Side-chain replacements in a minibinder against LacA

The target was the putative galactose-6-phosphate isomerase subunit LacA from Selenomonadales.

Target sequence: MKVALAANDAGAELKESIQEYLTGKGYEIEDFSHEDIFTATENVVEAIQKQGITRGIVIDDYGVAPFMIAAKHHGIVCAPTYEDYTSSMTRRHNSTQIITLGAKVTAEDLSCRLAENFVKTEYDGGRHQIRIDMLNREL

Starting binder sequence: NKKEKILKEIRKLLEKYKKEIEKLGGKDEERFKELLLEMLEEIMKLIKNFSKEDLKRVVKMVMETMAPAADLFN

Computed backbone of the complex, before any changes:
Amino acid sequence: MKVALAANDAGAELKESIQEYLTGKGYEIEDFSHEDIFTATENVVEAIQKQGITRGIVIDDYGVAPFMIAAKHHGIVCAPTYEDYTSSMTRRHNSTQIITLGAKVTAEDLSCRLAENFVKTEYDGGRHQIRIDMLNREL
Amino acid sequence: NKKEKILKEIRKLLEKYKKEIEKLGGKDEERFKELLLEMLEEIMKLIKNFSKEDLKRVVKMVMETMAPAADLFN
């Protein structure tokens, strides 16, 4: 599965950690980073809308700006993600296409776990969505 | 001008949340995350009908206003 990943300069170090972590788990990363967070986020949105990529991760200072940008696109579901949200994920995890992370908000190890949980949900859910939804409604 | 009035409201909102975040003094990471989500919810209501060009102005405001709060939680 290919994951769109992008950061501005403030998020670049965290982005590299997440990229290394996810590639070590077997995910393919396409990097859409740009110093301008507007451009970086728009690149990820386009990847999802037009390039057959199903998951995007955008990282800047706080995760605020990329959320605002992505959320203004019709049909895009984006979530600002700062904490382990196993209980809050239940409501929206199957529909979320983009998460945003704040390099100045969430520590590296937690950010990697949040990123993995996000892309892992797509990996499991996308293959068997209809059956899983019928049998397991925790989601 | 309705847009300029909304932009002034957004600036006031950003300054309010910047002050709340600064008051934390690098303490209470959970409250920091809550304040960011509360701020986002309020901003998104105000920009509901904004164009991409207007959104660029808001993004610039957010980045500029929130930068000083950045190092409190490192």

All structures and effects on binding were computed, not measured in experiments.

1. The first candidate was Ile47Trp + Ala69Arg. Binder Ile47 had made a backbone hydrogen bond to target Lys72, and Ala69 had grazed target Tyr62. The pair was notable for greatly impairing predicted binding. Trp47 lay against target Met68 and Lys72, but binder positions 47, 48 and 50 lost their backbone bonds to that lysine; Arg69 remained peripheral. The bulky indole may have displaced the adjoining loop, though neither replacement was tested separately.

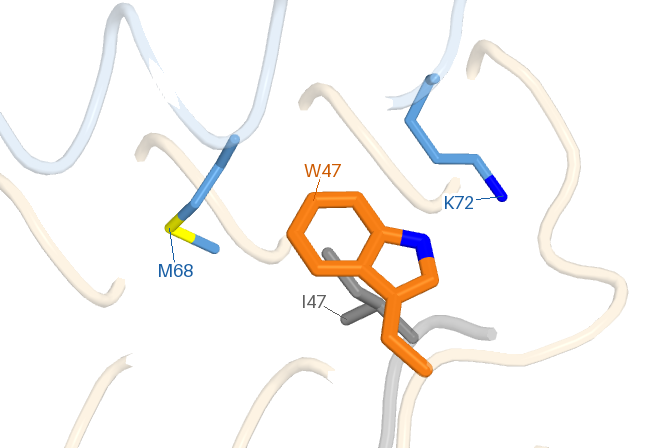
Ile47Trp beside target Met68 and Lys72, with the old side chain gray, the new one orange and target residues blue. The close-ups each come from a single predicted structure, whose polar contacts are dashed; a bond that most other predictions lack is treated as absent in the text.

2. Leu40Glu changed a binder leucine that sat against target Val64, Phe67, Met68 and Pro80. Taken alone, it was expected to bind far less tightly than the starting design. No reliable bound arrangement emerged, probably because burying a carboxylate among nonpolar side chains is costly.

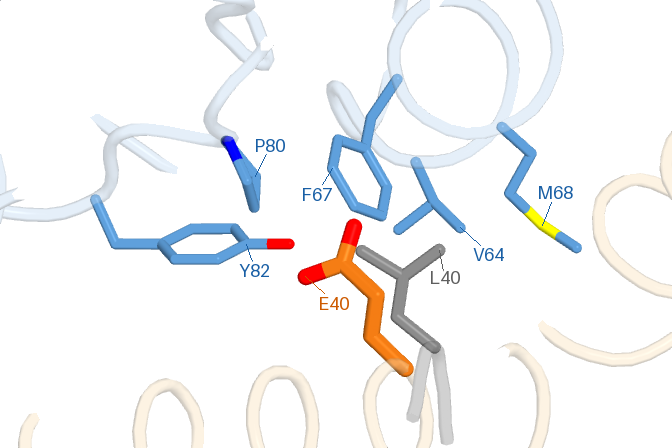
Leu40Glu with target Val64, Phe67, Met68 and Pro80.

3. Val62Glu altered a residue in the binder's third helix that touched target Met68. Compared with the starting design, this candidate showed a gain in predicted affinity and became the best design so far. Glu62 reached target Val64 as well as Met68, despite lying near the like charge of target Asp61. Removing a β-branched side chain, which suits helices poorly, may have helped.

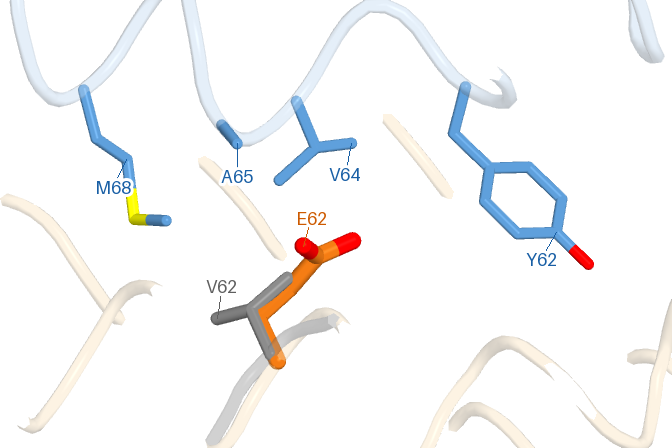
Val62Glu with target Tyr62, Val64, Ala65 and Met68.

4. Ile10Val + Glu62Val changed binder Ile10, which had no lasting target contact, and Glu62, which touched target Val64 and Met68. The pair appeared highly detrimental to modelled binding. Val62 touched only target Met68, and Val10 stayed off the interface. Restoring valine probably undid the previous gain, and trimming Ile10 may have added a cost within the binder.

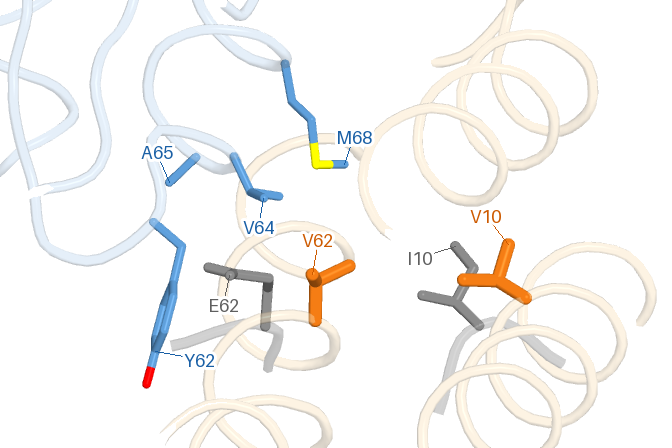
Ile10Val + Glu62Val, with target Tyr62, Val64, Ala65 and Met68.

5. In Glu29Lys + Met66Leu, binder Glu29 had lacked a steady partner, while Met66 had rested on target Tyr62 and made a backbone hydrogen bond to it. Following these replacements, the binder was predicted to bind more weakly. Lys29 only brushed target Val105. Leu66 kept the packing but not the bond, and binder Phe32 and Leu36 left target Tyr62. A looser hold on that ring may explain the loss.

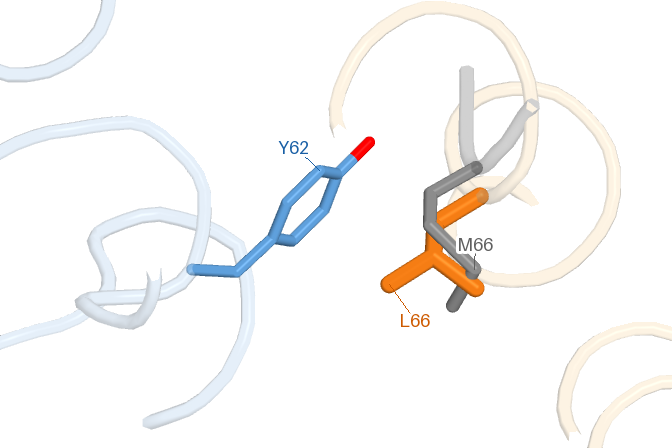
Met66Leu beside target Tyr62, with the old binder laid onto the new pose.

6. Leu40Glu + Met66Leu changed binder Leu40, then against target Val64, Phe67 and Pro80, and Met66, on target Tyr62. The combination merited a look because it severely impaired computed binding. Glu40 kept those neighbors and hydrogen-bonded to target Tyr82, while Leu66 scarcely reached target Tyr62. The new bond probably could not repay burying a charge, although both replacements may have contributed.

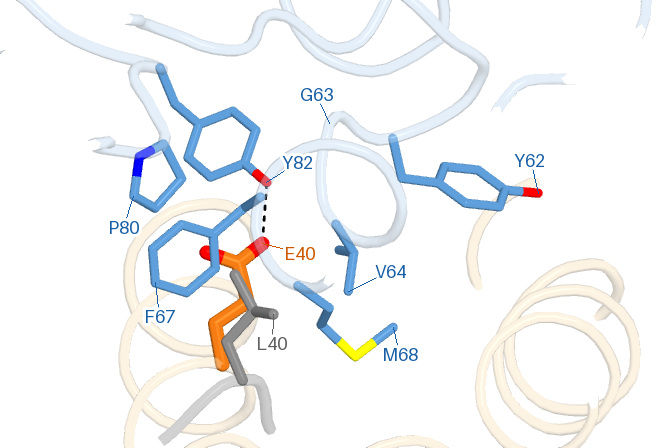
Leu40Glu with target Val64, Phe67, Pro80 and Tyr82.

7. Met44Phe + Ala70Pro came next. Binder Met44 had touched target Phe67 and Met68; Ala70 had touched target Lys104 and made a backbone bond to target Tyr62. This variant was expected to bind less tightly than the best design so far. Phe44 met target Phe67 and Ala71 but not Met68, and Pro70 lost the backbone bond. Either the rigid ring or proline's distortion of the helix could have been responsible.

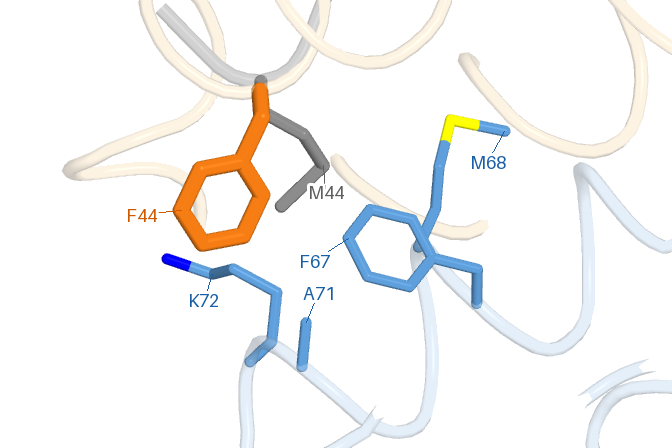
Met44Phe with target Phe67, Met68, Ala71 and Lys72.

8. Leu40Glu was tried singly on the Glu62 binder, where Leu40 contacted target Val64, Phe67 and Pro80. Compared with the best design so far, it showed a large loss of predicted affinity. Glu40 again retained those contacts and bonded to target Tyr82. With no second replacement involved, the result suggested that this patch needed a nonpolar partner, even when a charged one could fit.

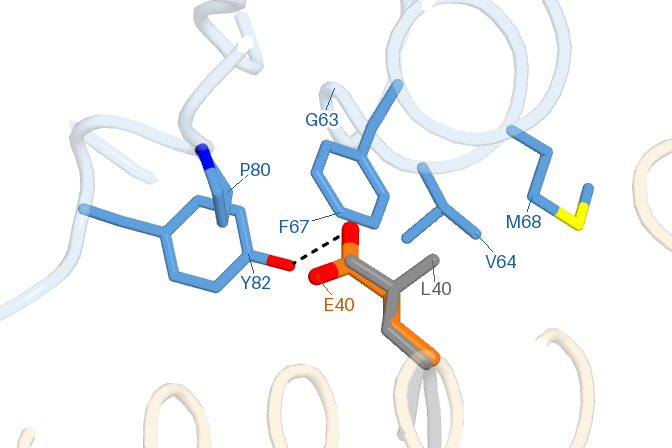
Leu40Glu among target Val64, Phe67, Met68, Pro80 and Tyr82.

9. Met63Tyr + Met66Leu replaced binder methionines that touched target Ile37 and Tyr62, respectively. The pair appeared beneficial to modelled binding and was carried forward with Glu62. Tyr63 nestled among target Ile37, Asp61, Tyr62 and Ala65 and hydrogen-bonded to target Asp60. Leu66 stayed on target Tyr62 without the backbone bond. A ring with a polar tip plausibly suited this partly nonpolar, partly acidic site, though the candidate did not separate the two replacements.

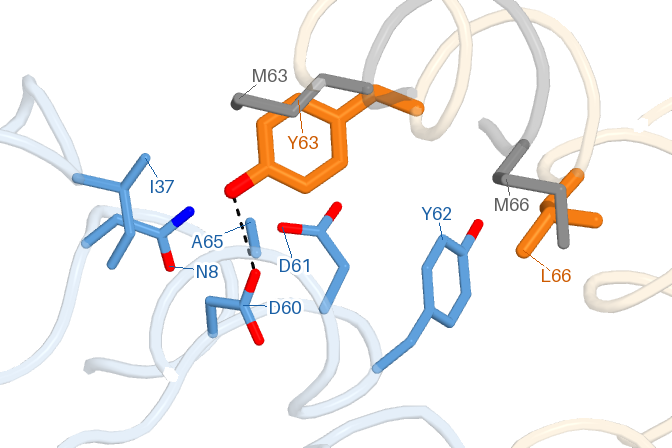
Met63Tyr + Met66Leu with target Ile37, Asp60, Asp61, Tyr62 and Ala65.

10. Met39Leu + Phe50Tyr changed binder Met39, against target Val64, and loop residue Phe50, whose backbone bonded to target Lys72. After these replacements, predicted binding was weaker. Leu39 had no steady contact, Tyr50 preserved the bond, and binder Ile43 met target Met68. The contacts did not establish which replacement caused the loss.

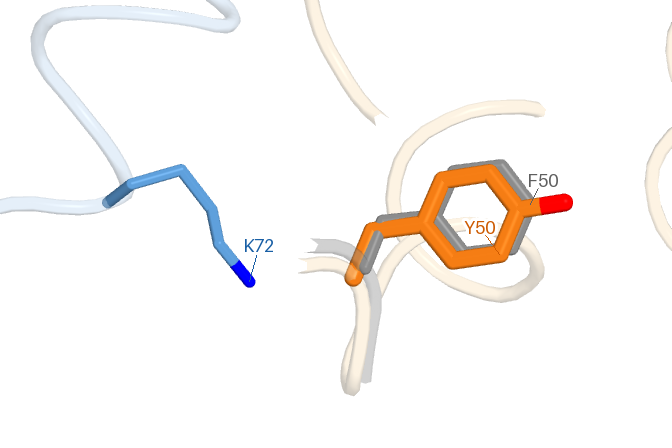
Phe50Tyr beside target Lys72.

11. Tyr63Phe removed the hydroxyl from the binder tyrosine that bonded to target Asp60 and touched target Ile37, Asp61, Tyr62 and Ala65. It was worth noting because it impaired predicted binding. Phe63 retained only target Asp61, and binder Leu66 came away from target Tyr62. The hydroxyl therefore seemed both to supply a bond and to hold the ring in place.

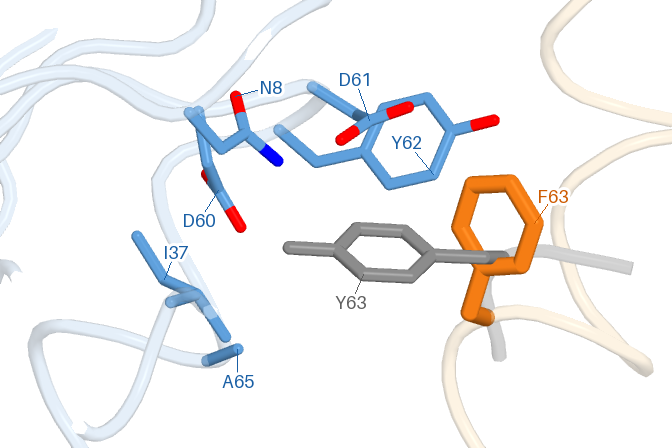
Tyr63Phe with target Ile37, Asp60, Asp61, Tyr62 and Ala65.

12. Tyr63Gln + Ala70Arg changed that same binder tyrosine and Ala70, which then rested on target Tyr62. Taken together, they were expected to give looser binding than the best design so far. Gln63 only skimmed target Asn8 and Ile37. Arg70 formed a salt bridge with target Asp61 and a backbone bond to target Tyr62, but these apparently could not make up for tyrosine's packing and hydrogen bond.

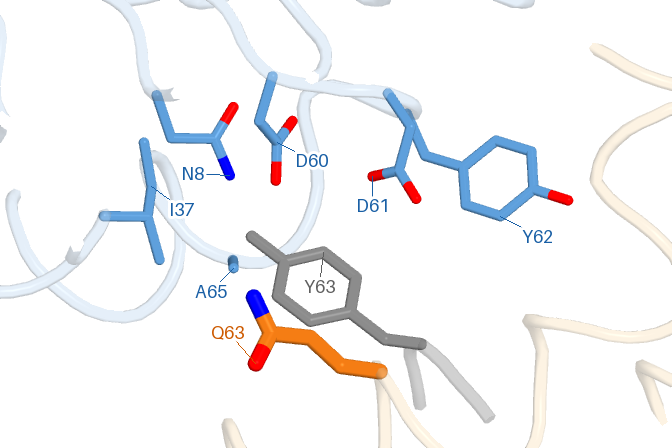
Tyr63Gln with target Asn8, Ile37, Asp60 and Asp61.

13. In Glu30Arg + Met39Leu, binder Glu30 had grazed target Glu83, and Met39 had contacted target Val64. Relative to the best design so far, the candidate showed essentially no change in predicted affinity and was not kept. Neither new residue held a target contact, while binder Ile43 again met target Met68. Leu39 thus seemed tolerable, pointing tentatively to Phe50Tyr as the liability in candidate 10.

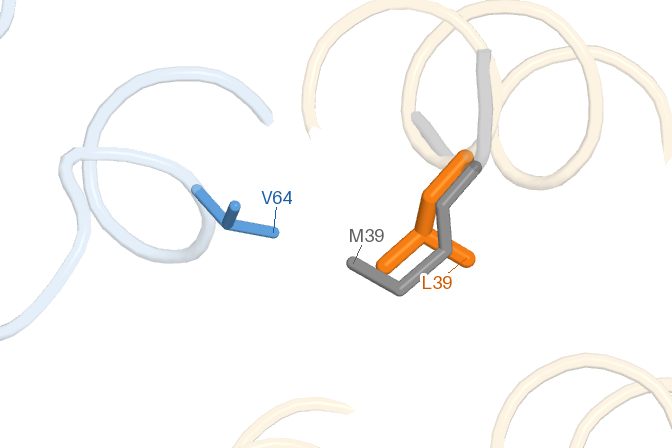
Met39Leu beside target Val64.

14. Ala67Trp enlarged a binder residue that had lightly touched target Tyr62. It appeared detrimental to computed binding. Trp67 lay against target Asp61 and Lys104 and made a backbone bond to target Tyr62, but binder Tyr63 lost its contact with that tyrosine. Despite adding contacts, the indole may have crowded Tyr63, one helical turn away.

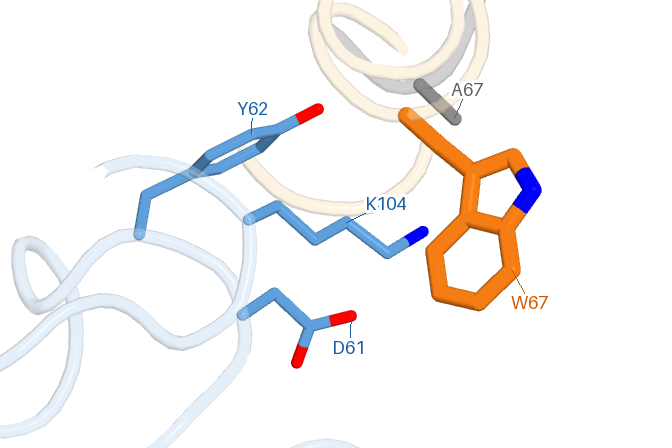
Ala67Trp with target Asp61, Tyr62 and Lys104.

15. Phe32Glu + Glu62Asp changed binder residues resting on target Val105 and Val64, respectively. Following the replacements, the binder bound more weakly in the model. Glu32 made only glancing contacts, Asp62 kept target Val64 but lay near target Asp60, and binder Lys33 lost its bond to the backbone of target Tyr82. Lost aromatic packing, charge repulsion and aspartate's poor fit in helices were all plausible causes.

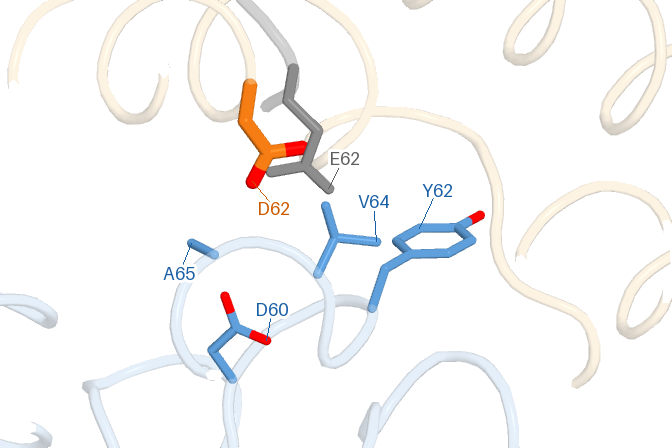
Glu62Asp with target Asp60, Tyr62, Val64 and Ala65.

16. Glu62Ala shortened the binder side chain lying against target Val64. It was worth a look because it hardly moved predicted binding; Glu62 was retained. Ala62 only brushed target Val64 and Met68, so glutamate's charge and reach seemed dispensable. Alanine and glutamate both favor helices more than valine or aspartate do, which could account for the results at this position.

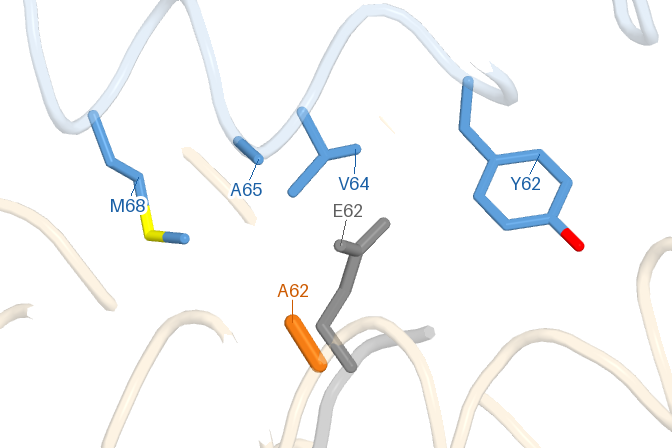
Glu62Ala with target Tyr62, Val64, Ala65 and Met68.

17. Ile47Tyr + Tyr63Ile changed binder Ile47, which touched target Met68 and bonded to target Lys72, and Tyr63, seated between target Ile37 and Asp60. This variant was expected to bind far less tightly than the best design so far. Tyr47 leaned on target Lys72 without the backbone bond, and Ile63 reached only target Asp61. Disturbing two separate parts of the interface probably compounded the loss.

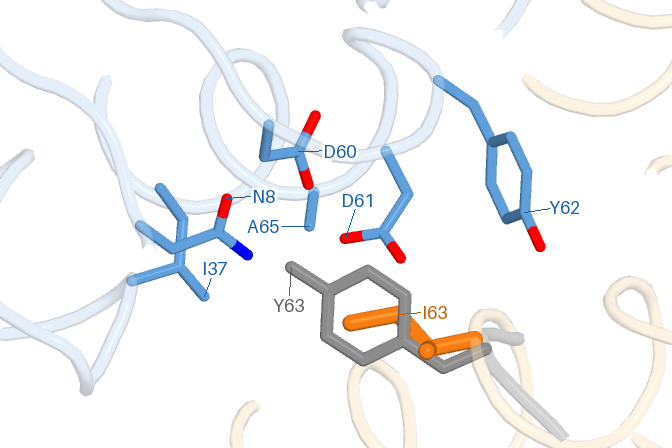
Tyr63Ile with target Ile37, Asp60, Asp61, Tyr62 and Ala65.

18. In Leu36Pro + Lys52Arg, binder Leu36 had contacted target Tyr82 and Val105, while Lys52 had touched target Phe38 and formed a salt bridge with target Glu42. Against the best design so far, the candidate showed a large drop in predicted affinity. Arg52 preserved lysine's interactions, but Pro36 held no contact and binder Lys33 lost its bond to target Tyr82. Proline probably distorted the binder's second helix.

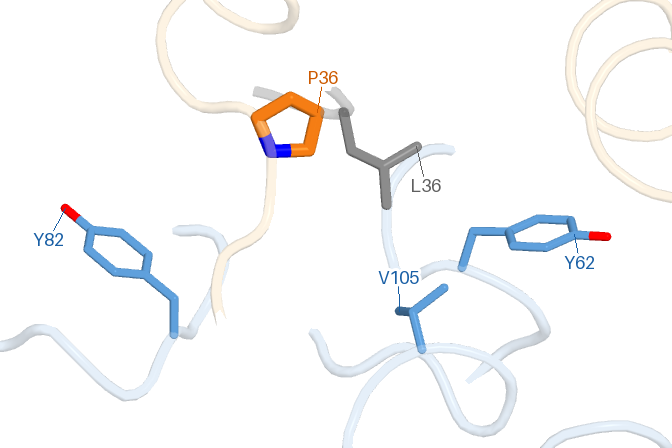
Leu36Pro with target Tyr62, Tyr82 and Val105.

19. Lys52Asp reversed the charge of the binder residue that met target Phe38 and Glu42. It appeared inconsequential for modelled binding and was not kept. Asp52 only grazed target Phe38 and Lys72, and the salt bridge disappeared. Binder Ile47 and Lys48 lost their backbone bonds to target Lys72, while binder Leu55 gained contact with it. The lost interactions may have contributed little, or been offset by that packing.

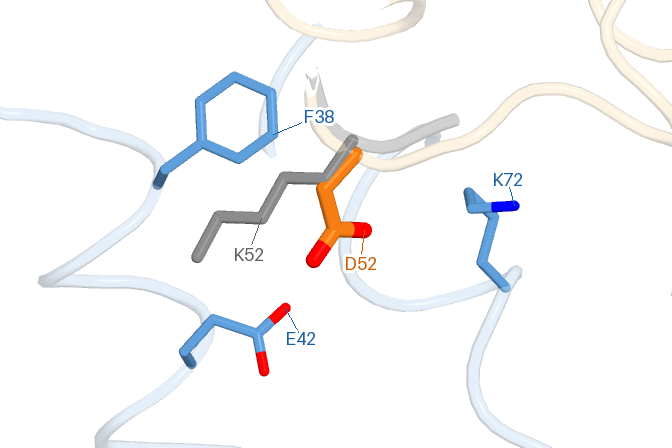
Lys52Asp with target Phe38, Glu42 and Lys72.

The best design overall was candidate 9, carrying Val62Glu + Met63Tyr + Met66Leu. It was predicted to bind far better than the starting design, with a confidently modelled interface.

Final binder sequence: NKKEKILKEIRKLLEKYKKEIEKLGGKDEERFKELLLEMLEEIMKLIKNFSKEDLKRVVKMEYETLAPAADLFN

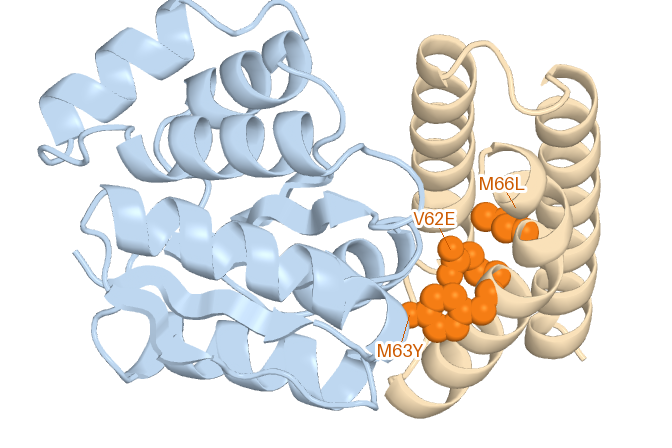
The final complex, with the target pale blue, the binder pale orange and side chains that differ from the start as orange spheres.

The predictions favored a nonpolar binder face over target Val64, Phe67, Met68 and Pro80, with leucine at binder position 40 and Met44 and Ile47 nearby. On one flank, binder Phe32, Leu36 and Leu37 covered the patch around target Tyr82 and Val105; on the other, binder Leu55 and Val59 covered target Phe38. Binder position 63 did best with tyrosine, whose ring packed while its hydroxyl apparently reached target Asp60. Position 62 suited helix-friendly glutamate or alanine. The separate value of binder Leu66 remained unknown, and the salt bridge from binder Lys52 seemed optional.

The predictions disfavored glutamate at binder position 40, valine at 62, loss of the hydroxyl at 63 and tryptophan at 67. Prolines in the contacting helices, aromatic rings at 44 or 47, tyrosine at 50, glutamate at 32 and aspartate at 62 also looked best avoided, although each was seen only alongside another replacement.